Client: The target is a HEAT repeat domain-containing protein from Gammaproteobacteria, possibly just one domain of it.

Target sequence: MSSDSTMNQRITPFRVMAAGASWRMFGSRRAAETLLQAMSGGDEQSRMLAGMSLIKAGRRSFDLIMERVEASEASTALVRLLPDIDGERARKVLQSIAAGDQGELKETARECVDLLDRIDSLAPEDR

Starting minibinder: EPGRRIDKMMKQFKKYGSDDSEPSREFFVLYFAYKLLVEKLANTKDPEERAELEEDMELAEEVLENILKFLKKIYKKNKKKKKKKK

Computed backbone of the complex, before any changes:
């Protein structure tokens, strides 16, 4: 074929489910790469499953995403997951990213902080 | 060969799994997904598609085995904690 085999590999829901289980249970770096590839190259269903799998793994995924941000290898899609993983921790990190120099991530981070602020202002238990 | 391996995995799951644990639910879902992959492979002729399915099956097998090892470890740990049994 004209492209690398990784380009021709379809990110299927089955691969995402298997990788999600492996990431959540064992922290498999190979599984993490599969989930990250699904976030960037998967169809809508695969992207949603990968995002949910990353969110459900909690701190492990937060640390993975931060590792990618610090290496200047994170996508905006990954950054958008941070609020769903841990909103309070995410706020501090997102404010730092918004103040930084990583162009596209900067704008995304500000959008996420604005969303968190909007959610806080809508808290139903204001009484 | 795949059918035999699946039967062995399910037998172990019946011993070490439970309805209440997240690892057991993960196993069950992935087990069904694996069985669907086996059936799809049997109906797939295109070599490139077959290779992709076989890769998916290999990944699923690895994860299923690791979940079983994890469940077995938990089972042994819980047995030690309980000392007294009914």
């Amino acid at each position: 074929m004209s492209s690398d085999s990784t380009m021709n590999q379809r990110i299927t829901p089955f691969r995402v489910m298997a990788a999600g289980a492996s990431w959540r249970m064992f922290g498999s770096r190979r599984a993490a790469e599969t989930l990250l590839q699904a976030m960037s190259g998967g169809d809508e269903q695969s992207r949603m499953l990968a995002g949910m799998s990353l969110i459900k793994a909690g701190r492990r995924s937060f640390d993975l995403i931060m590792e990618r941000v610090e290496a200047s290898e994170a996508s905006t899609a990954l950054v958008r997951l941070l609020p769903d993983i841990d909103g309070e921790r995410a706020r501090k990190v997102l404010q730092s990213i918004a103040a930084g120099d990583q162009g596209e991530l900067k704008e995304t981070a500000r959008e996420c902080v604005d969303l968190l602020d909007r959610i806080d202002s809508l808290a139903p238990e204001d009484r | 060969e795949p059918g035999r391996r699946i039967d062995k995995m399910m037998k172990q799951f019946k011993k070490y799994g439970s309805d209440d644990s997240e690892p057991s639910r993960e196993f069950f879902v992935l087990y069904f997904a694996y069985k669907l992959l086996v059936e799809k492979l049997a109906n797939t002729k295109d070599p490139e598609e077959r290779a992709e399915l076989e890769e998916d099956m290999e990944l699923a097998e690895e994860v299923l085995e690791n979940i079983l090892k994890f469940l077995k470890k938990i089972y042994k740990k819980n047995k030690k904690k309980k000392k007294k049994k009914k």

What is the site like?

Consultant: It is a mostly helical patch where target F14, A18, A21, M25 and F26 offer nonpolar surface, bordered by arginines such as R10, R15 and R24. The binder meets it with helices 2 and 3. All structures and outcomes here are computed predictions, with no assay behind them.

Client: Take E22F+E52D. Binder E22 forms a salt bridge with target K56, and binder E52 rests against target R10.

Consultant: The mutant scores level with the start, which remains the best design so far. F22 trades the bridge for packing against target M25, while D52 adds a salt bridge and a backbone hydrogen bond to target R10. Gains and losses may cancel.

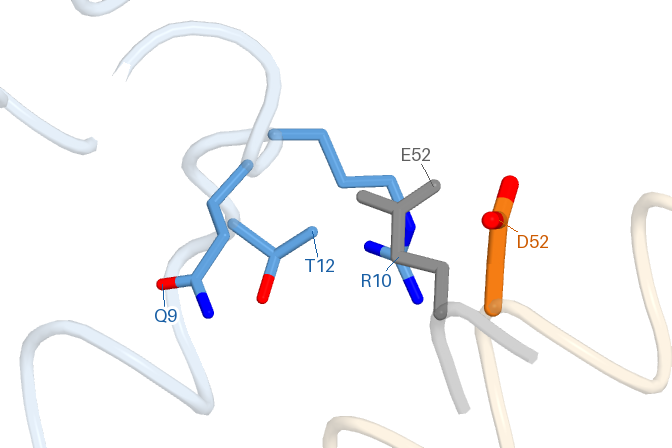
E52D beside target Q9, R10 and T12, with the old side chain gray, the new one orange and target residues blue. The close-ups each come from a single predicted structure, whose polar contacts are dashed; only those that persist from model to model count as bonds in the text.

Client: What about D56Y+I67W? Binder D56 packs and pairs its charge with target R15, and binder I67 touches target F26.

Consultant: Predicted affinity falls, and no reliable binding arrangement emerges. Losing the acid or crowding position 67 with tryptophan could each be responsible.

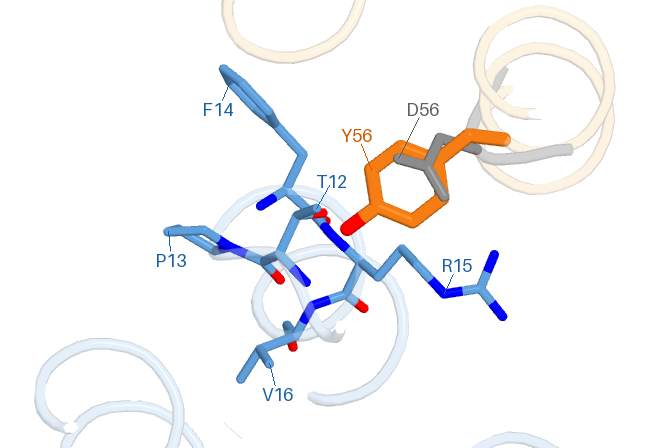
D56Y, overlaid on the earlier design, with target T12, F14 and R15.

Client: And F70Y alone? That binder ring lies against target M25 and F26.

Consultant: The ranking holds steady, so F70 stays. Tyrosine keeps the same partners, suggesting that the ring does the work and the hydroxyl adds little.

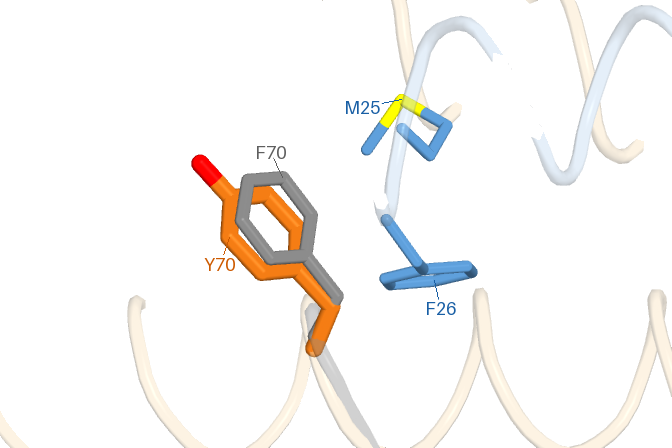
F70Y with target M25 and F26.

Client: How does E52Q+I67Y fare, changing the binder's contacts with target R10 and F26?

Consultant: It ranks lower, with its placement uncertain. A large aromatic at binder 67 again accompanies a loss, so space may be limited there, although E52Q could contribute.

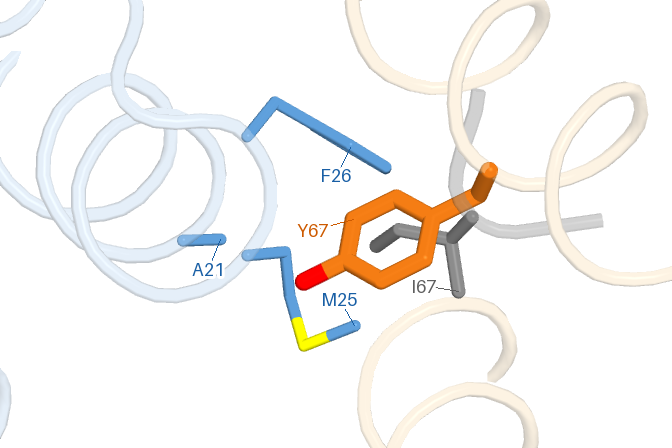
I67Y near target A21, M25 and F26.

Client: Consider L37Y+E52R+D56P+V63A. The original residues touch target F14, R10, R15 and S22, respectively.

Consultant: This mutant is predicted to bind more weakly, and its contacts cannot be read with confidence. Proline removes an acid and tends to disrupt helices, while arginine brings positive charge toward target R10. Neither can be separated from the other edits.

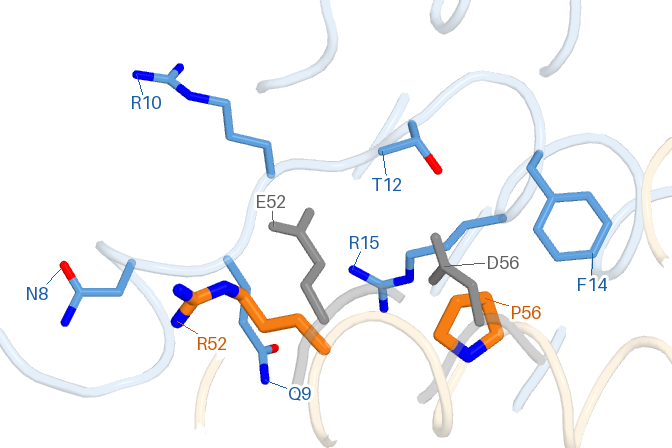
D56P and E52R near target R10, T12, F14 and R15.

Client: What does E26D do? Binder E26 packs against target A21 and forms a salt bridge with target R24.

Consultant: Predicted affinity rises, making this the best design so far. D26 keeps both partners and also reaches target M25. Elsewhere, binder E22 pairs with target R24, binder L30 meets target M17, and binder I67 meets target M25. The shorter acid probably lets the helices settle closer while preserving the charge pairing.

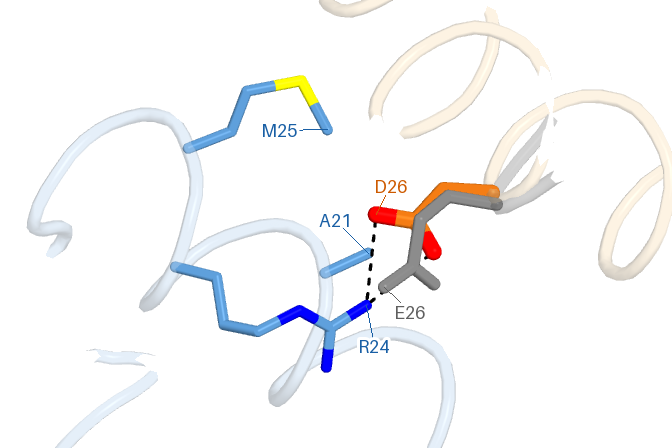
E26D with target A21, R24 and M25.

Client: On that background, take L30F+E55D+L59Y+V63I. Binder L30, L59 and V63 all contact target A18, with L30 also on target M17 and L59 on target R15. Binder E55 pairs with target R10.

Consultant: It scores far below the E26D design and has no dependable fit. Enlarging several side chains around a small alanine may hold the surfaces apart, though the shortened acid could matter too.

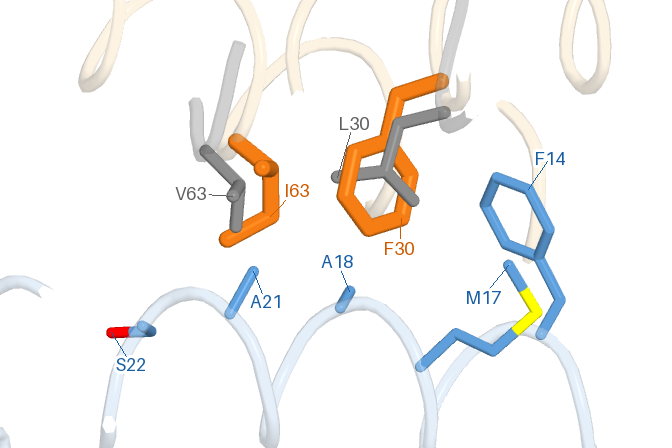
L30F and V63I near target F14, M17, A18, A21 and S22.

Client: And P23S+E52R? Binder P23 touches target M25, while binder E52 packs against target R10 and makes a backbone hydrogen bond with it.

Consultant: The pair is predicted to destabilize the complex, leaving the geometry unresolved. Repulsion between arginines is plausible, as is the loss of proline's packing.

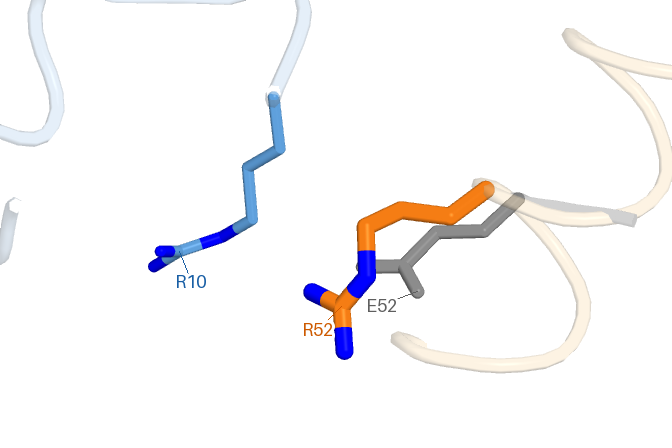
E52R beside target R10.

Client: What happens with E22F+E62D? Binder E22 now bridges to target R24 and K56, and binder E62 to target R30.

Consultant: It ranks lower, without a trustworthy pose. E22F appeared earlier with no net cost, but now it also removes a pairing with target R24. Alternatively, binder D62 may be too short to reach its arginine.

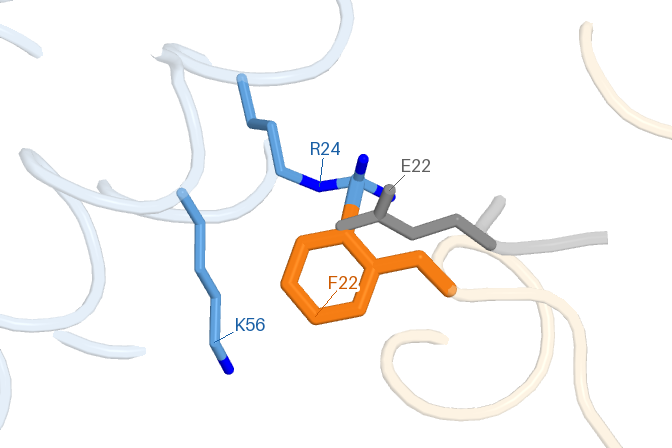
E22F with target R24 and K56.

Client: Consider E22T+D26V+E52W+V63H. Binder E22 and D26 both pair with target R24, E52 contacts target R10, and V63 sits against target A18.

Consultant: Predicted affinity falls sharply, and the binder finds no clear position. Target R24 loses its acidic partners, while a larger, polar histidine faces target A18. Either could hurt, and the tryptophan's share is unknown.

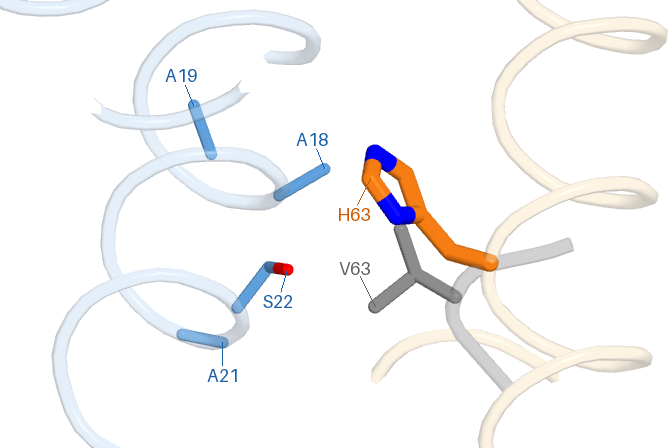
V63H near target A18, A19, A21 and S22.

Client: How about Y34M+V63I? Binder Y34 only grazes target F14, and V63 contacts target A18.

Consultant: This mutant scores far below the best design so far, with no credible docking. Smaller and larger replacements for binder V63 have both appeared in losing mutants, hinting at a close fit, but never alone. Binder Y34 might also support the fold.

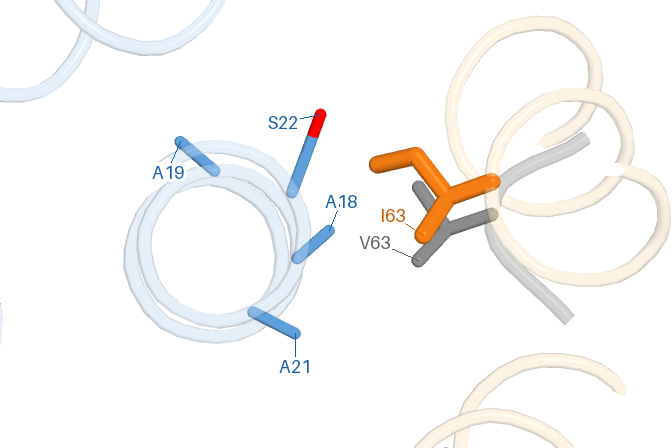
V63I with target A18, A19, A21 and S22.

Client: And E52L by itself, at the binder's packing and backbone contact with target R10?

Consultant: Predicted affinity is essentially unchanged, and the edit is not kept. Leucine preserves both the packing and the backbone hydrogen bond, so a negative charge seems dispensable here.

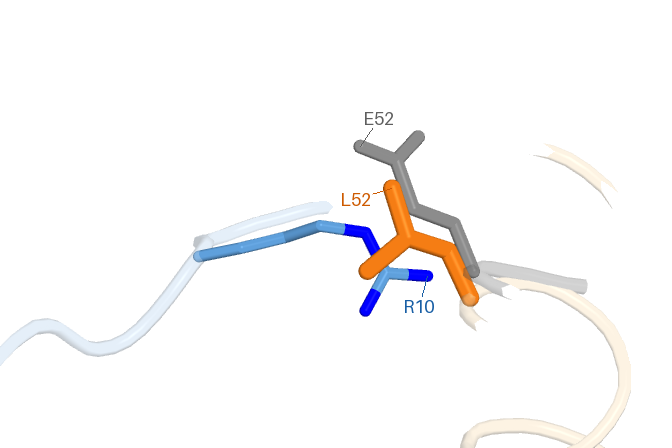
E52L beside target R10.

Client: Take D56R+F70M. Binder D56 bridges to target R10 and R15 and packs against target F14 and R15. Binder F70 touches target F26.

Consultant: The mutant is predicted to bind much more weakly, and its orientation is uncertain. Reversing a charge between target arginines is the likelier cause, though this pair cannot exclude F70M.

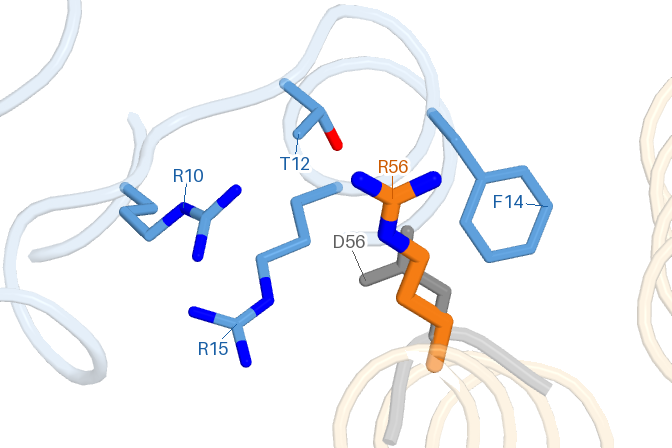
D56R among target R10, T12, F14 and R15.

Client: What about A60V+I67L? Binder A60 lies against target F14, and binder I67 against target M25 and F26.

Consultant: It ranks far higher and becomes the best design so far. L67 keeps the same partners, while V60 only brushes target F14 and A18. Binder K40 gains packing with target F14 and binder D56 a hydrogen bond to target T12, while binder L59 leaves target A18. These shifts suggest a subtle reseating, but they don't explain so large a gain or show which edit supplies it.

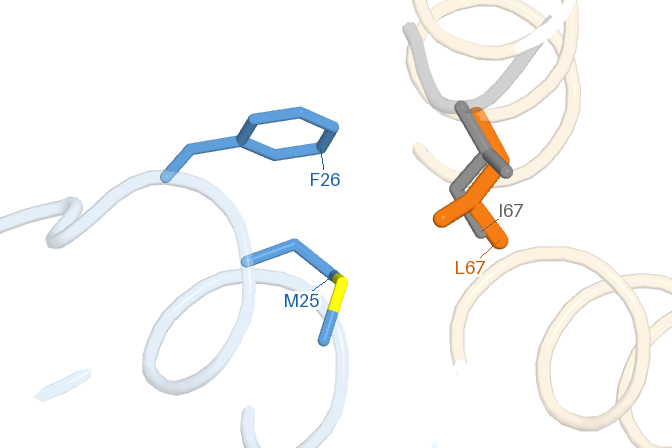
I67L with target M25 and F26.

Client: From there, consider F32A+E52N+E58A+N66D. Binder F32 and E58 have no consistent target contact. Binder E52 now packs and forms a salt bridge with target R10, and N66 touches target F26.

Consultant: These edits are predicted to stabilize the complex, and all carry forward. N52 stays against target R10, with a backbone hydrogen bond replacing the bridge, and D66 stays against target F26. Binder V63 gains target S22, while binder D56 loses its packing with target R15. The alanines remain off the interface and might help by favoring helix formation, but no edit can be singled out.

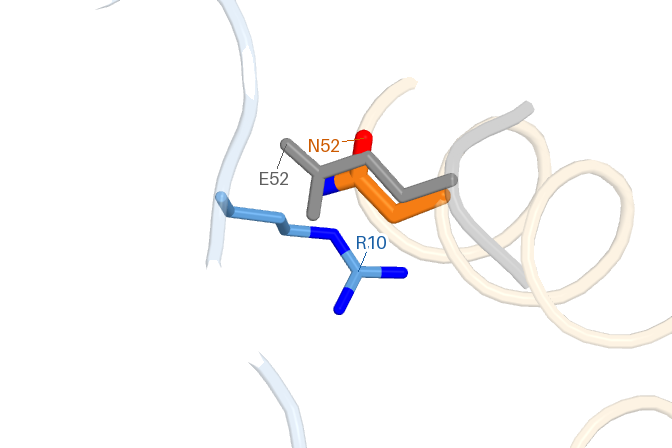
E52N beside target R10.

Client: And D26L+A33R+K40R+D56A? Binder D26 contacts target A21 and R24, A33 and K40 flank target F14, and D56 engages target R10, T12 and R15.

Consultant: Predicted affinity drops steeply, with no well-defined complex. Stripping acids and adding positive charge probably suits this arginine-rich site poorly, and arginine at binder 33 may also crowd target F14.

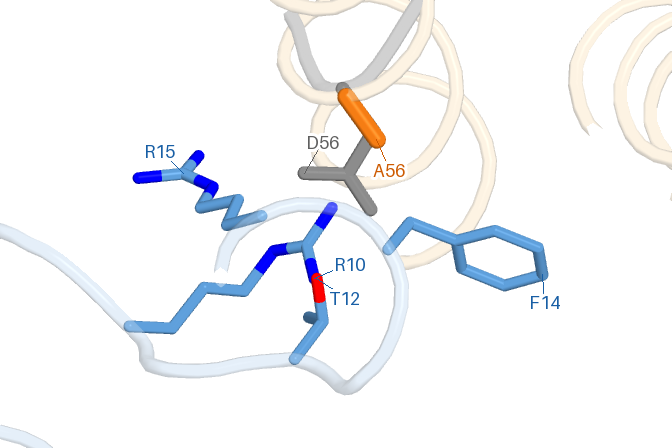
D56A, overlaid on the earlier design, with target R10, T12, F14 and R15.

Client: How does E22D+F70M fare? Binder E22 pairs with target R24 and touches target M25, while binder F70 covers target M25 and F26.

Consultant: It scores about the same and is not adopted. D22 loses the bridge but keeps target M25, and M70 retains the ring's partners. Methionine's apparent fit points further toward D56R as the cause of the earlier loss.

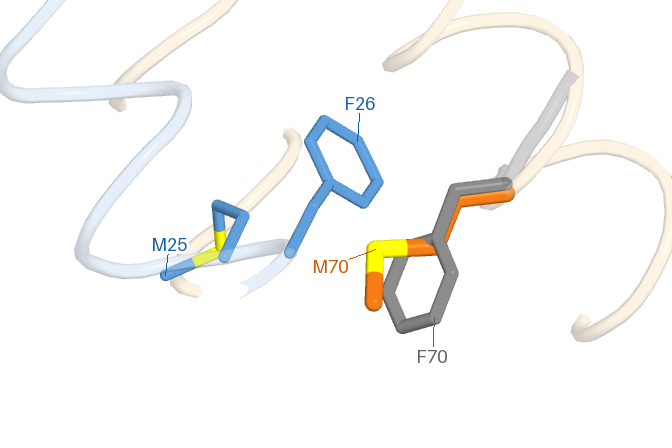
F70M with target M25 and F26.

Client: Which design is best overall?

Consultant: The one carrying E26D+F32A+E52N+E58A+A60V+N66D+I67L. It ranks far above the start, and its interface is predicted with confidence.

Final sequence: EPGRRIDKMMKQFKKYGSDDSEPSRDFFVLYAAYKLLVEKLANTKDPEERANLEEDMALVEEVLEDLLKFLKKIYKKNKKKKKKKK

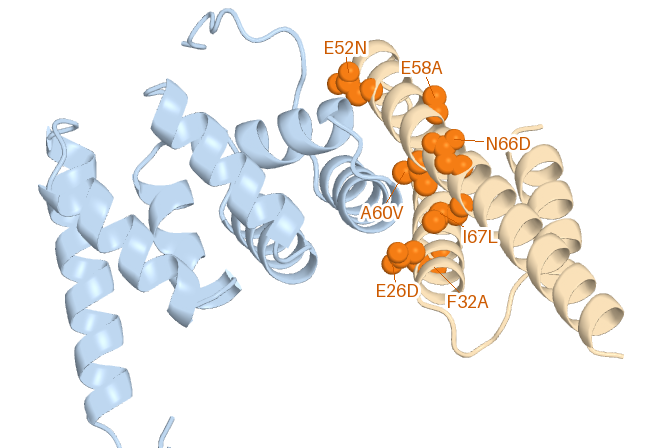
The final complex, with the target pale blue, the binder pale orange and side chains differing from the start as orange spheres.

Client: What does this target want from a binder?

Consultant: The predictions favor acids facing its arginines: binder D26 and E22 at target R24, E55 at target R15, D56 at target R10 and R15, and E62 at target R30. Aspartate at 26 is the only gain traced to a single edit.

They also favor close nonpolar packing. Binder A33, L36, L37 and the hydrocarbon stretch of K40 surround target F14, while binder L30 and V63 cover target A18. Binder P23, L67 and F70 meet target M25 or F26, with L67 best kept alongside V60. Binder 70 appears to accept tyrosine or methionine, and binder 52 aspartate, leucine or asparagine.

The predictions argue against removing the acid at binder 26 or 56, placing arginine at 52, replacing V63, adding bulk around target A18, or putting large aromatics at binder 67. These cautions come from combined edits, so each remains an inference.